Biochemist: The target is the epsilon subunit of DNA polymerase III from Bacteroidota, possibly just one domain: MQLGREENQWVFYPILPYFSRIFVYYFFIMFAIVDIETTGGAYDTSRITEIAILRHDGQKVIDSYQTLINPKCWIPGFITQLTGIDNQMVRDAPTFEEIADDVRRMTQNAAFVAHNVTFDYGFVRREFGRLDEYFDRDTLCTVRLSRKIFPGYKSYSLGNICRDLQIQHTNHHRAMGDAAATTLLFELLLQHDKQGLLKGWIL

The starting nanobody, numbered sequentially, is: QVQLVESGGGLVQAGDSLRLSCAASGRTSSLTIMGWFRQAPGKERERVASIFLRSGFTDYADSVKGRFTISRDNAKRTLYLQMNTLKPEDTAVYYCAARDEDYDLYWGQGTQVTVSS

Folding the sequences together gives this model.
């Protein structure tokens, strides 16, 4: 079904084979909608404790990934109160180094999408930097897009904009709940993008 | 604060090739994506091709796939559109466009491409 439909729009390949008449493939943009939880707000000194990534083809989610992450440092009590993630939950979780391959796979050949993308992208880049790897992706910010496509709201925080746009948002401050809400917001942004800020450029 | 200037349009015959150029100036470091759009008389402006400036990922309208190639020269701040196997249907004003990190759009003045049969 998905493969049959996609034989006119095949999975992205890095190079075109010289026998292209044998099979047809297309380049099309993918999206990785990312949300994280952290030990604090400063990516220079704080670490990721949870990540969720939803891989999206512009129509629907096609893959998902979620894990707790051992930050190798203490989680402050107020972070535990906010996120529900405590030091015992992450004690036996993999480290970022141990899941870096999954993050690479889920974000490769995709725009990195997040609500306030500077935050999530900054943390992910910093974690890869600690592994001596330069992590580089095109980014899309659902806050900035929402301000352009749905102007006039008082707050564009994920919780508030989801409430005002009647988007279901459960498990606040947990990565998969927030990533799922961001994905629904992203789909709504695509549907209402009359100026062509996304669809006009990256169909 | 970004200026885009197209060049390279003209009159050609069906089957010919043509290369359009777009020179970008001003605050070009904030640009995230560039592209080519076209507008035929009496029709709406449509996307032809786009390129993400950081990754180099490209996308094309179905009508030009396999015939047109978008590319850029970062040193010269120039965007290109190589148009091969031109058809009369490709006749239009071609516009260079760019979008910055705040989703503001910039447009060039356009360059006419006319393909005779």
């Amino acid at each position: 079904m998905q493969l049959g439909r996609e034989e006119n729009q095949w999975v992205f390949y890095p190079i075109l084979p010289y026998f292209s008449r044998i099979f047809v493939y297309y380049f099309f943009i993918m999206f990785a909608i990312v949300d994280i939880e952290t030990t604090g707000g400063a990516y220079d000194t704080s670490r990721i404790t949870e990540i969720a990534i939803l891989r999206h083809d512009g129509q629907k989610v096609i893959d998902s990934y979620q894990t707790l992450i051992n930050p190798k440092c203490w989680i402050p009590g107020f972070i535990t109160q906010l996120t529900g993630i405590d030091n015992q939950m992450v004690r036996d979780a993999p480290t970022f180094e141990e899941i870096a391959d999954d993050v690479r796979r889920m974000t490769q050949n995709a725009a990195f999408v997040a609500h306030n993308v500077t935050f999530d992208y900054g943390f992910v880049r910093r974690e890869f930097g600690r592994l001596d790897e330069y992590f580089d992706r095109d980014t899309l910010c659902t806050v900035r897009l929402s301000r352009k496509i749905f102007p006039g709201y008082k707050s564009y925080s994920l919780g508030n904009i989801c409430r005002d746009l009647q988007i279901q948002h459960t498990n606040h401050h947990r990565a998969m709940g927030d990533a799922a809400a961001t994905t629904l917001l992203f789909e709504l942004l695509l549907q209402h993008d009359k100026q062509g800020l996304l669809k006009g450029w990256i169909l | 604060q970004v200026q885009l200037v197209e060049s390279g349009g003209g009159l050609v015959q069906a089957g010919d090739s043509l290369r359009l150029s777009c020179a970008a100036s001003g605050r070009t470091s904030s640009l995230t994506i560039m592209g080519w759009f076209r507008q035929a008389p009496g029709k709406e402006r449509e996307r032809v091709a786009s390129i993400f400036l950081r990754s180099g990922f490209t996308d094309y309208a179905d009508s030009v796939k396999g015939r047109f190639t978008i590319s850029r020269d970062n040193a010269k701040r120039t965007l290109y559109l190589q148009m091969n196997t031109l058809k009369p249907e490709d006749t239009a004003v071609y516009y260079c466009a760019a979008r910055d990190e705040d989703y503001d759009l910039y447009w060039g003045q356009g360059t006419q491409v006319t393909v005779s049969s």

Structural biologist: All structures and outcomes here are computed, and none has been checked by experiment.

Biochemist: What does F52M/E101P do to the nanobody?

Structural biologist: Its Phe52, in CDR2, lies against target Ile29, Asp138 and Ile202, while the backbone of Glu101, in CDR3, hydrogen-bonds to target Arg144. Predicted affinity falls sharply, so the parent stays. No reliable binding arrangement emerges, and neither replacement can be blamed individually.

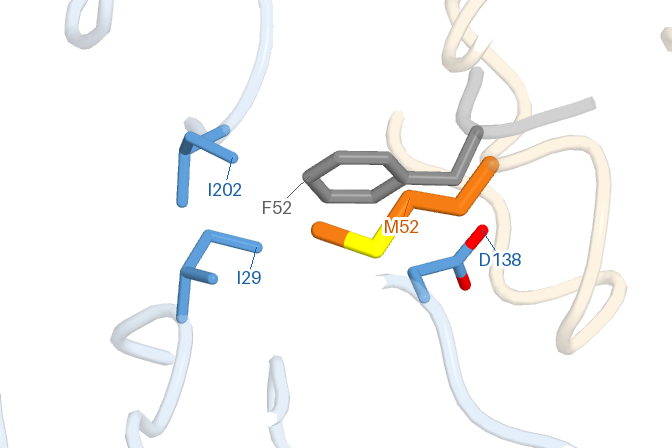
F52M near Ile29, Asp138 and Ile202, with the old side chain gray, the new one orange and target residues blue. Throughout, dashed lines are the polar contacts of just the one model drawn; the description keeps to bonds found in a majority of the models.

Biochemist: And R54I/R99Q?

Structural biologist: Binder Arg54 forms a salt bridge with target Asp136 and touches Asp138, but sits near the similarly charged Arg125. Binder Arg99 contacts target Trp201 and hydrogen-bonds to Leu197's backbone. Predicted affinity rises, making this the parent. Gln99 preserves those contacts, while Ile54 lies along target residues 136–138 and hydrogen-bonds through its backbone to Asp138. Relieved repulsion may contribute, though neither replacement is isolated.

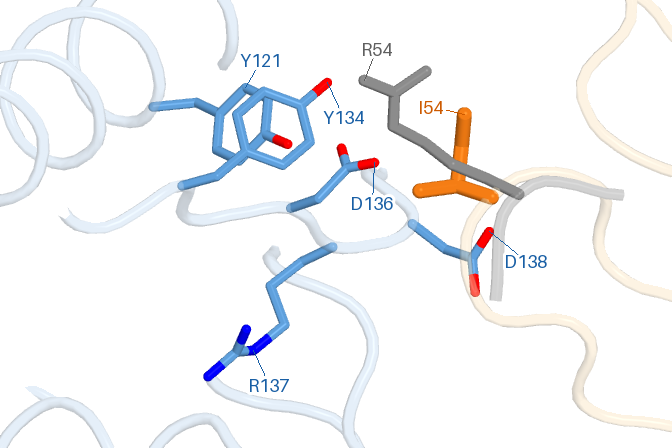
R54I with target Asp136, Arg137 and Asp138.

Biochemist: What about reversing a charge with E101K?

Structural biologist: Binder Glu101 reaches target Arg144 through its backbone. Predicted affinity holds steady, and the parent stays. Lys101 loses that bond and puts like charges together, but binder Tyr103 picks up target Leu197, perhaps compensating.

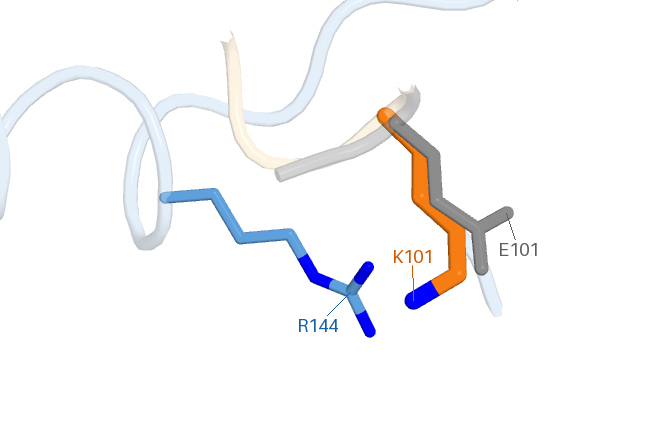
E101K beside target Arg144.

Biochemist: Suppose the acids change length, in D59E/E101D?

Structural biologist: Binder Asp59, in CDR2, touches target Ile202, and Glu101 has its Arg144 bond. The variant comes out level in the prediction and is dropped. Both contacts persist, suggesting that acid length matters little.

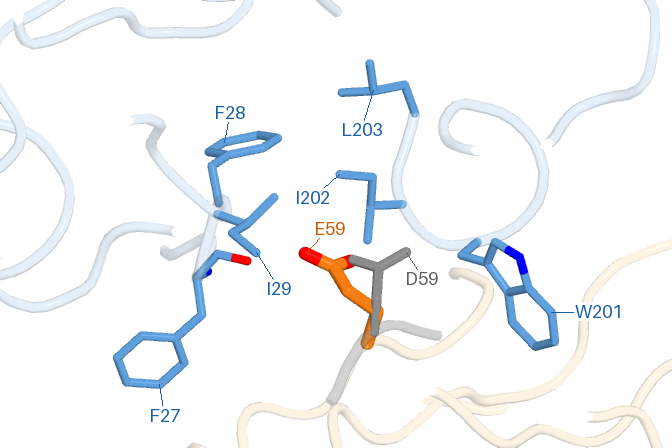
D59E near target Phe28, Ile29 and Ile202.

Biochemist: How does S55V fare?

Structural biologist: Binder Ser55, in CDR2, hydrogen-bonds to target Asp138 through both side chain and backbone. The variant comes out behind in the prediction and is discarded. Val55 keeps the backbone bond and touches target Arg137, but probably suffers from offering no polar group to the nearby acids.

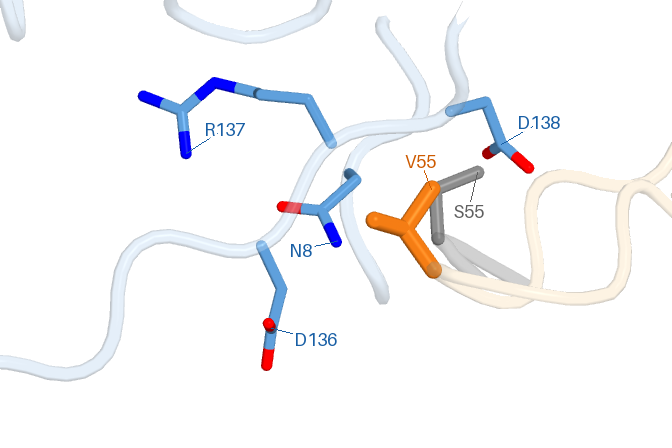
S55V with target Asp136, Arg137 and Asp138.

Biochemist: What happens with D59L?

Structural biologist: The binder's Asp59 rests against target Ile202. Predicted affinity rises, and this becomes the parent. Leu59 touches the same residue, so the likely benefit is a nonpolar side chain replacing a charge beside a hydrophobic surface.

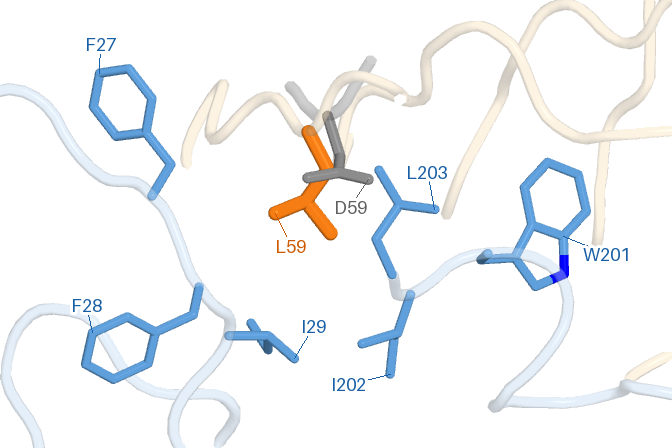
D59L near target Phe28, Ile29, Trp201 and Ile202.

Biochemist: And the pair I33L/F52T?

Structural biologist: Binder Ile33, in CDR1, contacts target Trp201, and Phe52 meets Ile29 and Asp138. The pair comes out ahead in the prediction and is kept. Leu33 adds target Gly200, while Thr52 hydrogen-bonds to Asp138 and touches Trp201. The nanobody repositions: its framework Arg47 and Phe37 leave Trp201, and Arg47 bonds to the backbone of target Lys199 and Ile202. The new fit may explain the gain, but the credit cannot be divided.

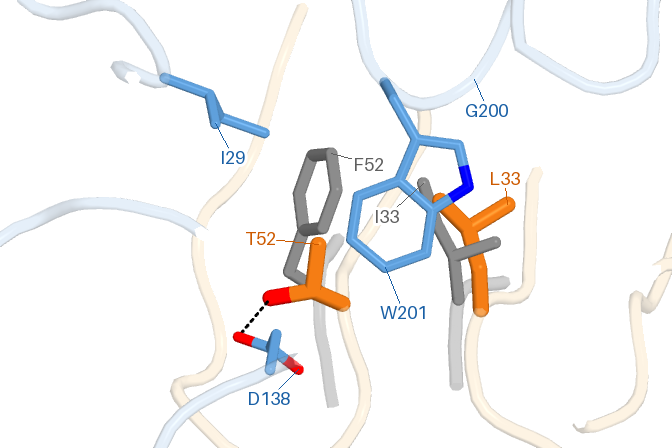
F52T and I33L with target Asp138, Gly200 and Trp201.

Biochemist: What does S55R do?

Structural biologist: Binder Ser55 still has its side-chain and backbone bonds to target Asp138. Up goes the predicted affinity, giving a new parent. Arg55 retains the backbone bond, extends along target residues 136–138 and forms a salt bridge with Asp136. That pairing, which valine cannot offer, apparently outweighs the lost hydroxyl and the nearby positive charge of target Arg137.

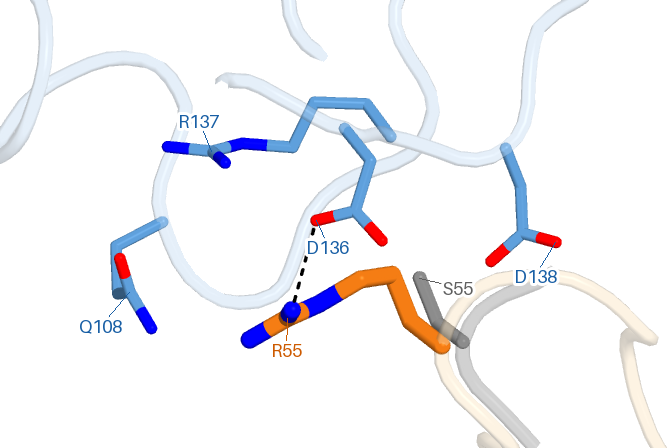
S55R alongside target Asp136, Arg137 and Asp138.

Biochemist: How about T52L/Q99L?

Structural biologist: Binder Thr52 hydrogen-bonds to target Asp138, and Gln99 to Trp201 and Leu197's backbone. Predicted affinity falls steeply, so the parent stands. Leu52 only grazes the target, Leu99 merely leans on Trp201, and the nanobody shifts, breaking its Arg47 bonds to Lys199 and Ile202. Leucine side chains cannot hydrogen-bond, a plausible cause, though either replacement could dominate.

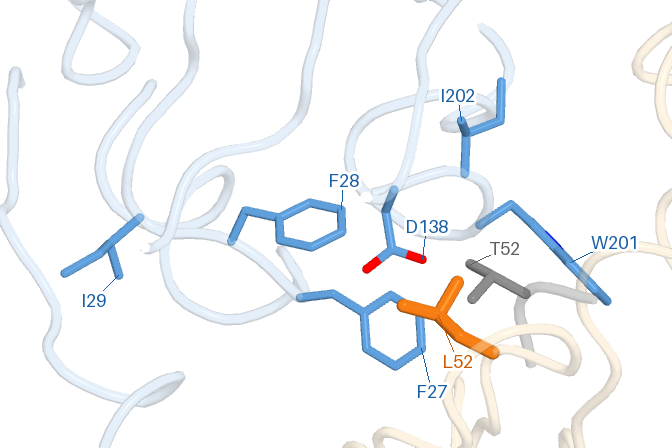
T52L near target Phe28, Asp138 and Ile202.

Biochemist: What comes of L53Y/L105T?

Structural biologist: Binder Leu53, in CDR2, brushes target Asp138, and Leu105, in CDR3, contacts Leu197. Predicted affinity is essentially unchanged, as is the parent. Tyr53 gains a backbone bond to Asp138 while Thr105 makes no lasting contact, so the effects may be small or may cancel.

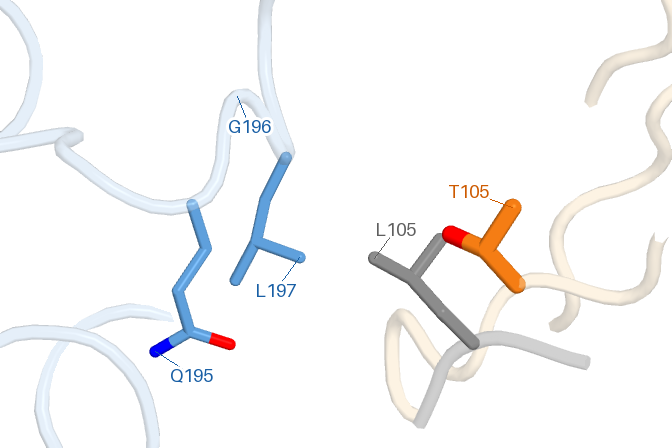
L105T near target Gln195, Gly196 and Leu197.

Biochemist: And D102T, in CDR3?

Structural biologist: Binder Asp102 forms a salt bridge with target Arg144. The variant ties in the prediction and is set aside. Thr102 only skims Arg144 and Lys148, so the bridge seems dispensable.

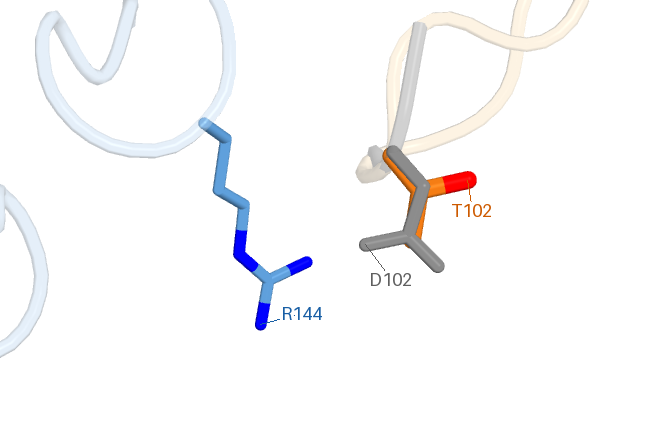
D102T beside target Arg144.

Biochemist: Further along the loop, what about D104A/L105F?

Structural biologist: Binder Asp104 pairs with target Lys148, and Leu105 touches Leu197. Predicted affinity hardly moves, and the parent remains. Ala104 gives up the salt bridge, while Phe105 keeps Leu197. New contacts, from binder Thr32 to Trp201 and Tyr103 to Leu197, may offset any loss.

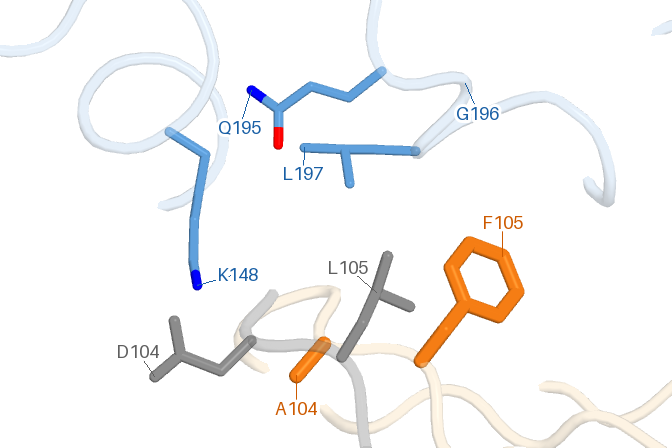
L105F and D104A with target Lys148 and Leu197.

Biochemist: What does T58W bring?

Structural biologist: Binder Thr58, in CDR2, sits against target Phe27. Predicted affinity falls, and the replacement is dropped. Trp58 scarcely reaches Phe27 and the nanobody moves, suggesting that the bulky ring is poorly accommodated.

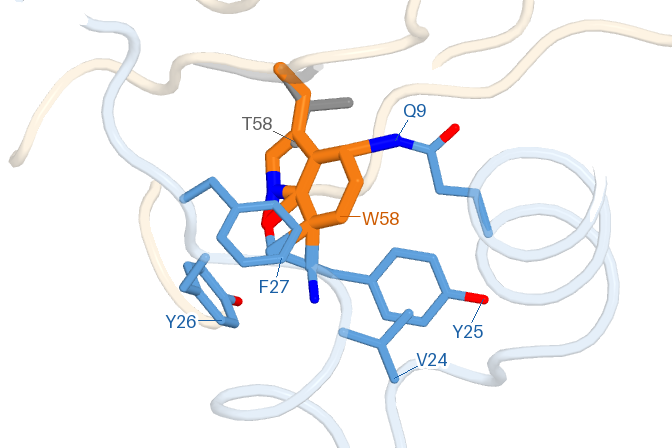
T58W near target Tyr26 and Phe27, with the old binder overlaid on the new pose.

Biochemist: And L53I?

Structural biologist: Binder Leu53 has only a glancing contact with target Asp138. The prediction comes out even, so leucine stays. Ile53 bonds to Asp138 through its backbone, as tyrosine does, which apparently adds little.

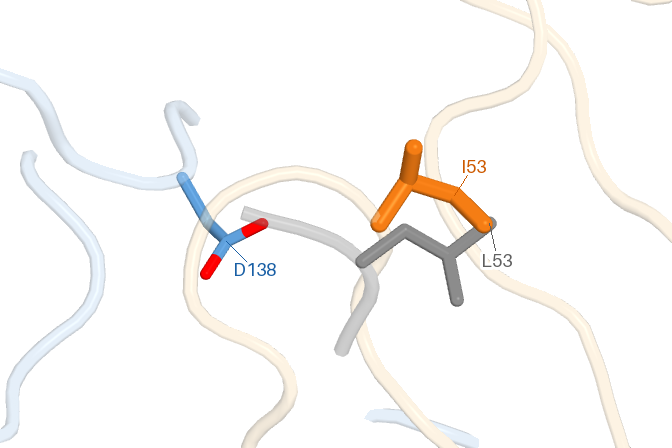
L53I beside target Asp138.

Biochemist: How does I54F/L59M compare?

Structural biologist: Binder Ile54 lines target residues 136–138, and Leu59 now nestles among Phe28, Ile29, Trp201, Ile202 and Leu203. The pair comes out behind in the prediction and is not kept. As the nanobody shifts, Phe54 loses Asp138, backbone bond included, and Met59 loses Phe28 and Ile202. Either loss could be responsible.

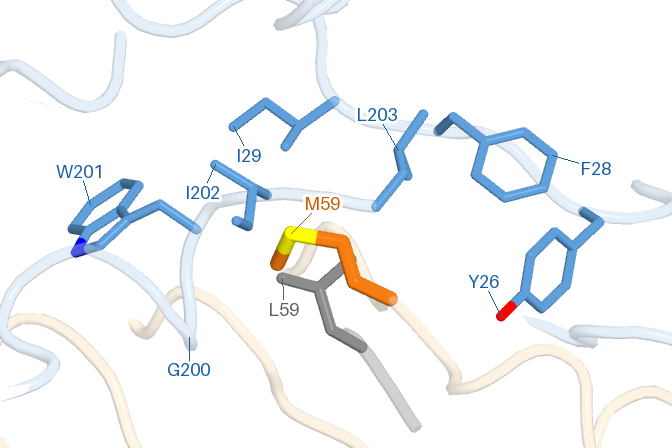
L59M among target Phe28, Ile29, Trp201, Ile202 and Leu203.

Biochemist: What about L53M/F57L?

Structural biologist: Binder Leu53 grazes target Asp138, and Phe57, in CDR2, contacts Phe27, Ile29 and Asn109. Predicted affinity rises, and this takes over as parent. Met53 makes the backbone bond to Asp138, while Leu57 exchanges Phe27 for Ala110. That bond brings no gain in the other variants at 53, so Leu57's fit may matter more, although it is never tested alone.

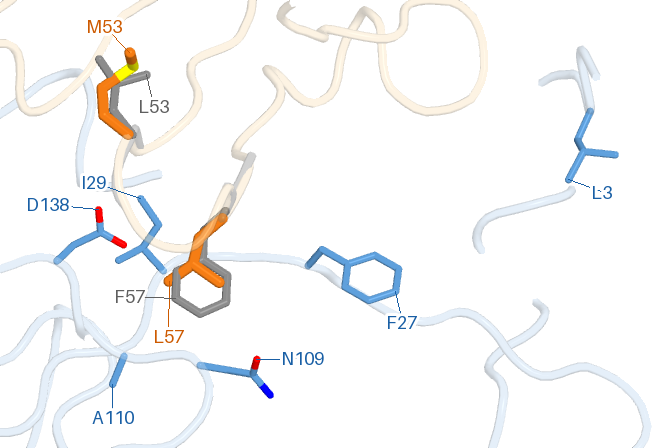
F57L and L53M with target Ile29, Asn109, Ala110 and Asp138.

Biochemist: And G56A?

Structural biologist: Binder Gly56, in CDR2, is only faintly in touch with target Asp138. Predicted affinity stays about the same, and glycine is retained. Ala56 is equally peripheral, so its methyl group seems to add nothing useful.

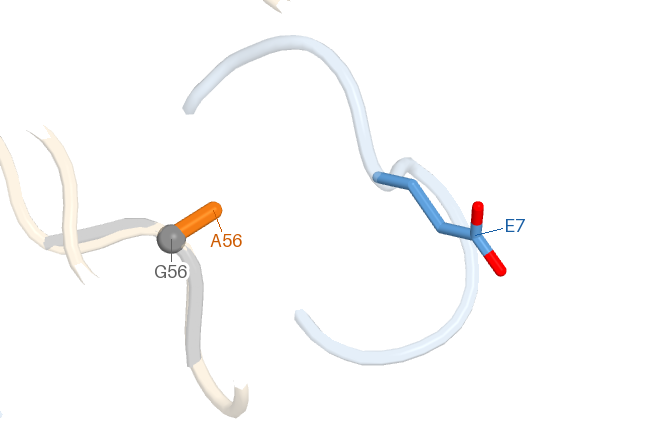
G56A and target Glu7, with the old binder overlaid on the new pose.

Biochemist: Which design is best overall?

Structural biologist: The one carrying I33L/F52T/L53M/R54I/S55R/F57L/D59L/R99Q, which comes out far ahead of the start in the prediction, with a confidently modelled interface: QVQLVESGGGLVQAGDSLRLSCAASGRTSSLTLMGWFRQAPGKERERVASITMIRGLTLYADSVKGRFTISRDNAKRTLYLQMNTLKPEDTAVYYCAAQDEDYDLYWGQGTQVTVSS

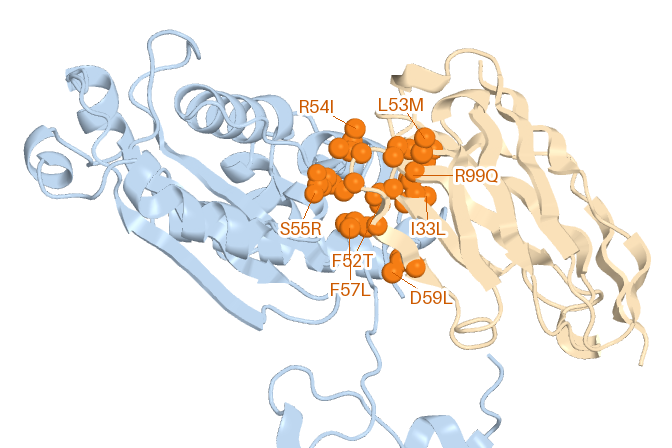
The final complex, with the target pale blue, the binder pale orange and side chains that differ from the start as orange spheres.

Biochemist: So what does this target want from a binder?

Structural biologist: The predictions favor a CDR2 that complements target residues 136–138: small, polar Thr52 bonding to Asp138, aliphatic Ile54 alongside, and positive Arg55 reaching Asp136. They also favor leucine at binder positions 57 and 59, against the largely hydrophobic surface around target Ile29 and Ile202. Near target Trp201, binder Leu33 supplies nonpolar contact, while Arg47, Ser50 and Gln99 supply hydrogen bonds. The support is clearest for Arg55 and Leu59, each introduced alone.

Binder Tyr103 lies against target Leu140, Arg144 and Leu145 but is never varied, and the CDR3 salt bridges look individually expendable. The predictions disfavor an acid at binder position 59, valine at 55 and tryptophan at 58, along with the pairs Met52/Pro101, Leu52/Leu99 and Phe54/Met59.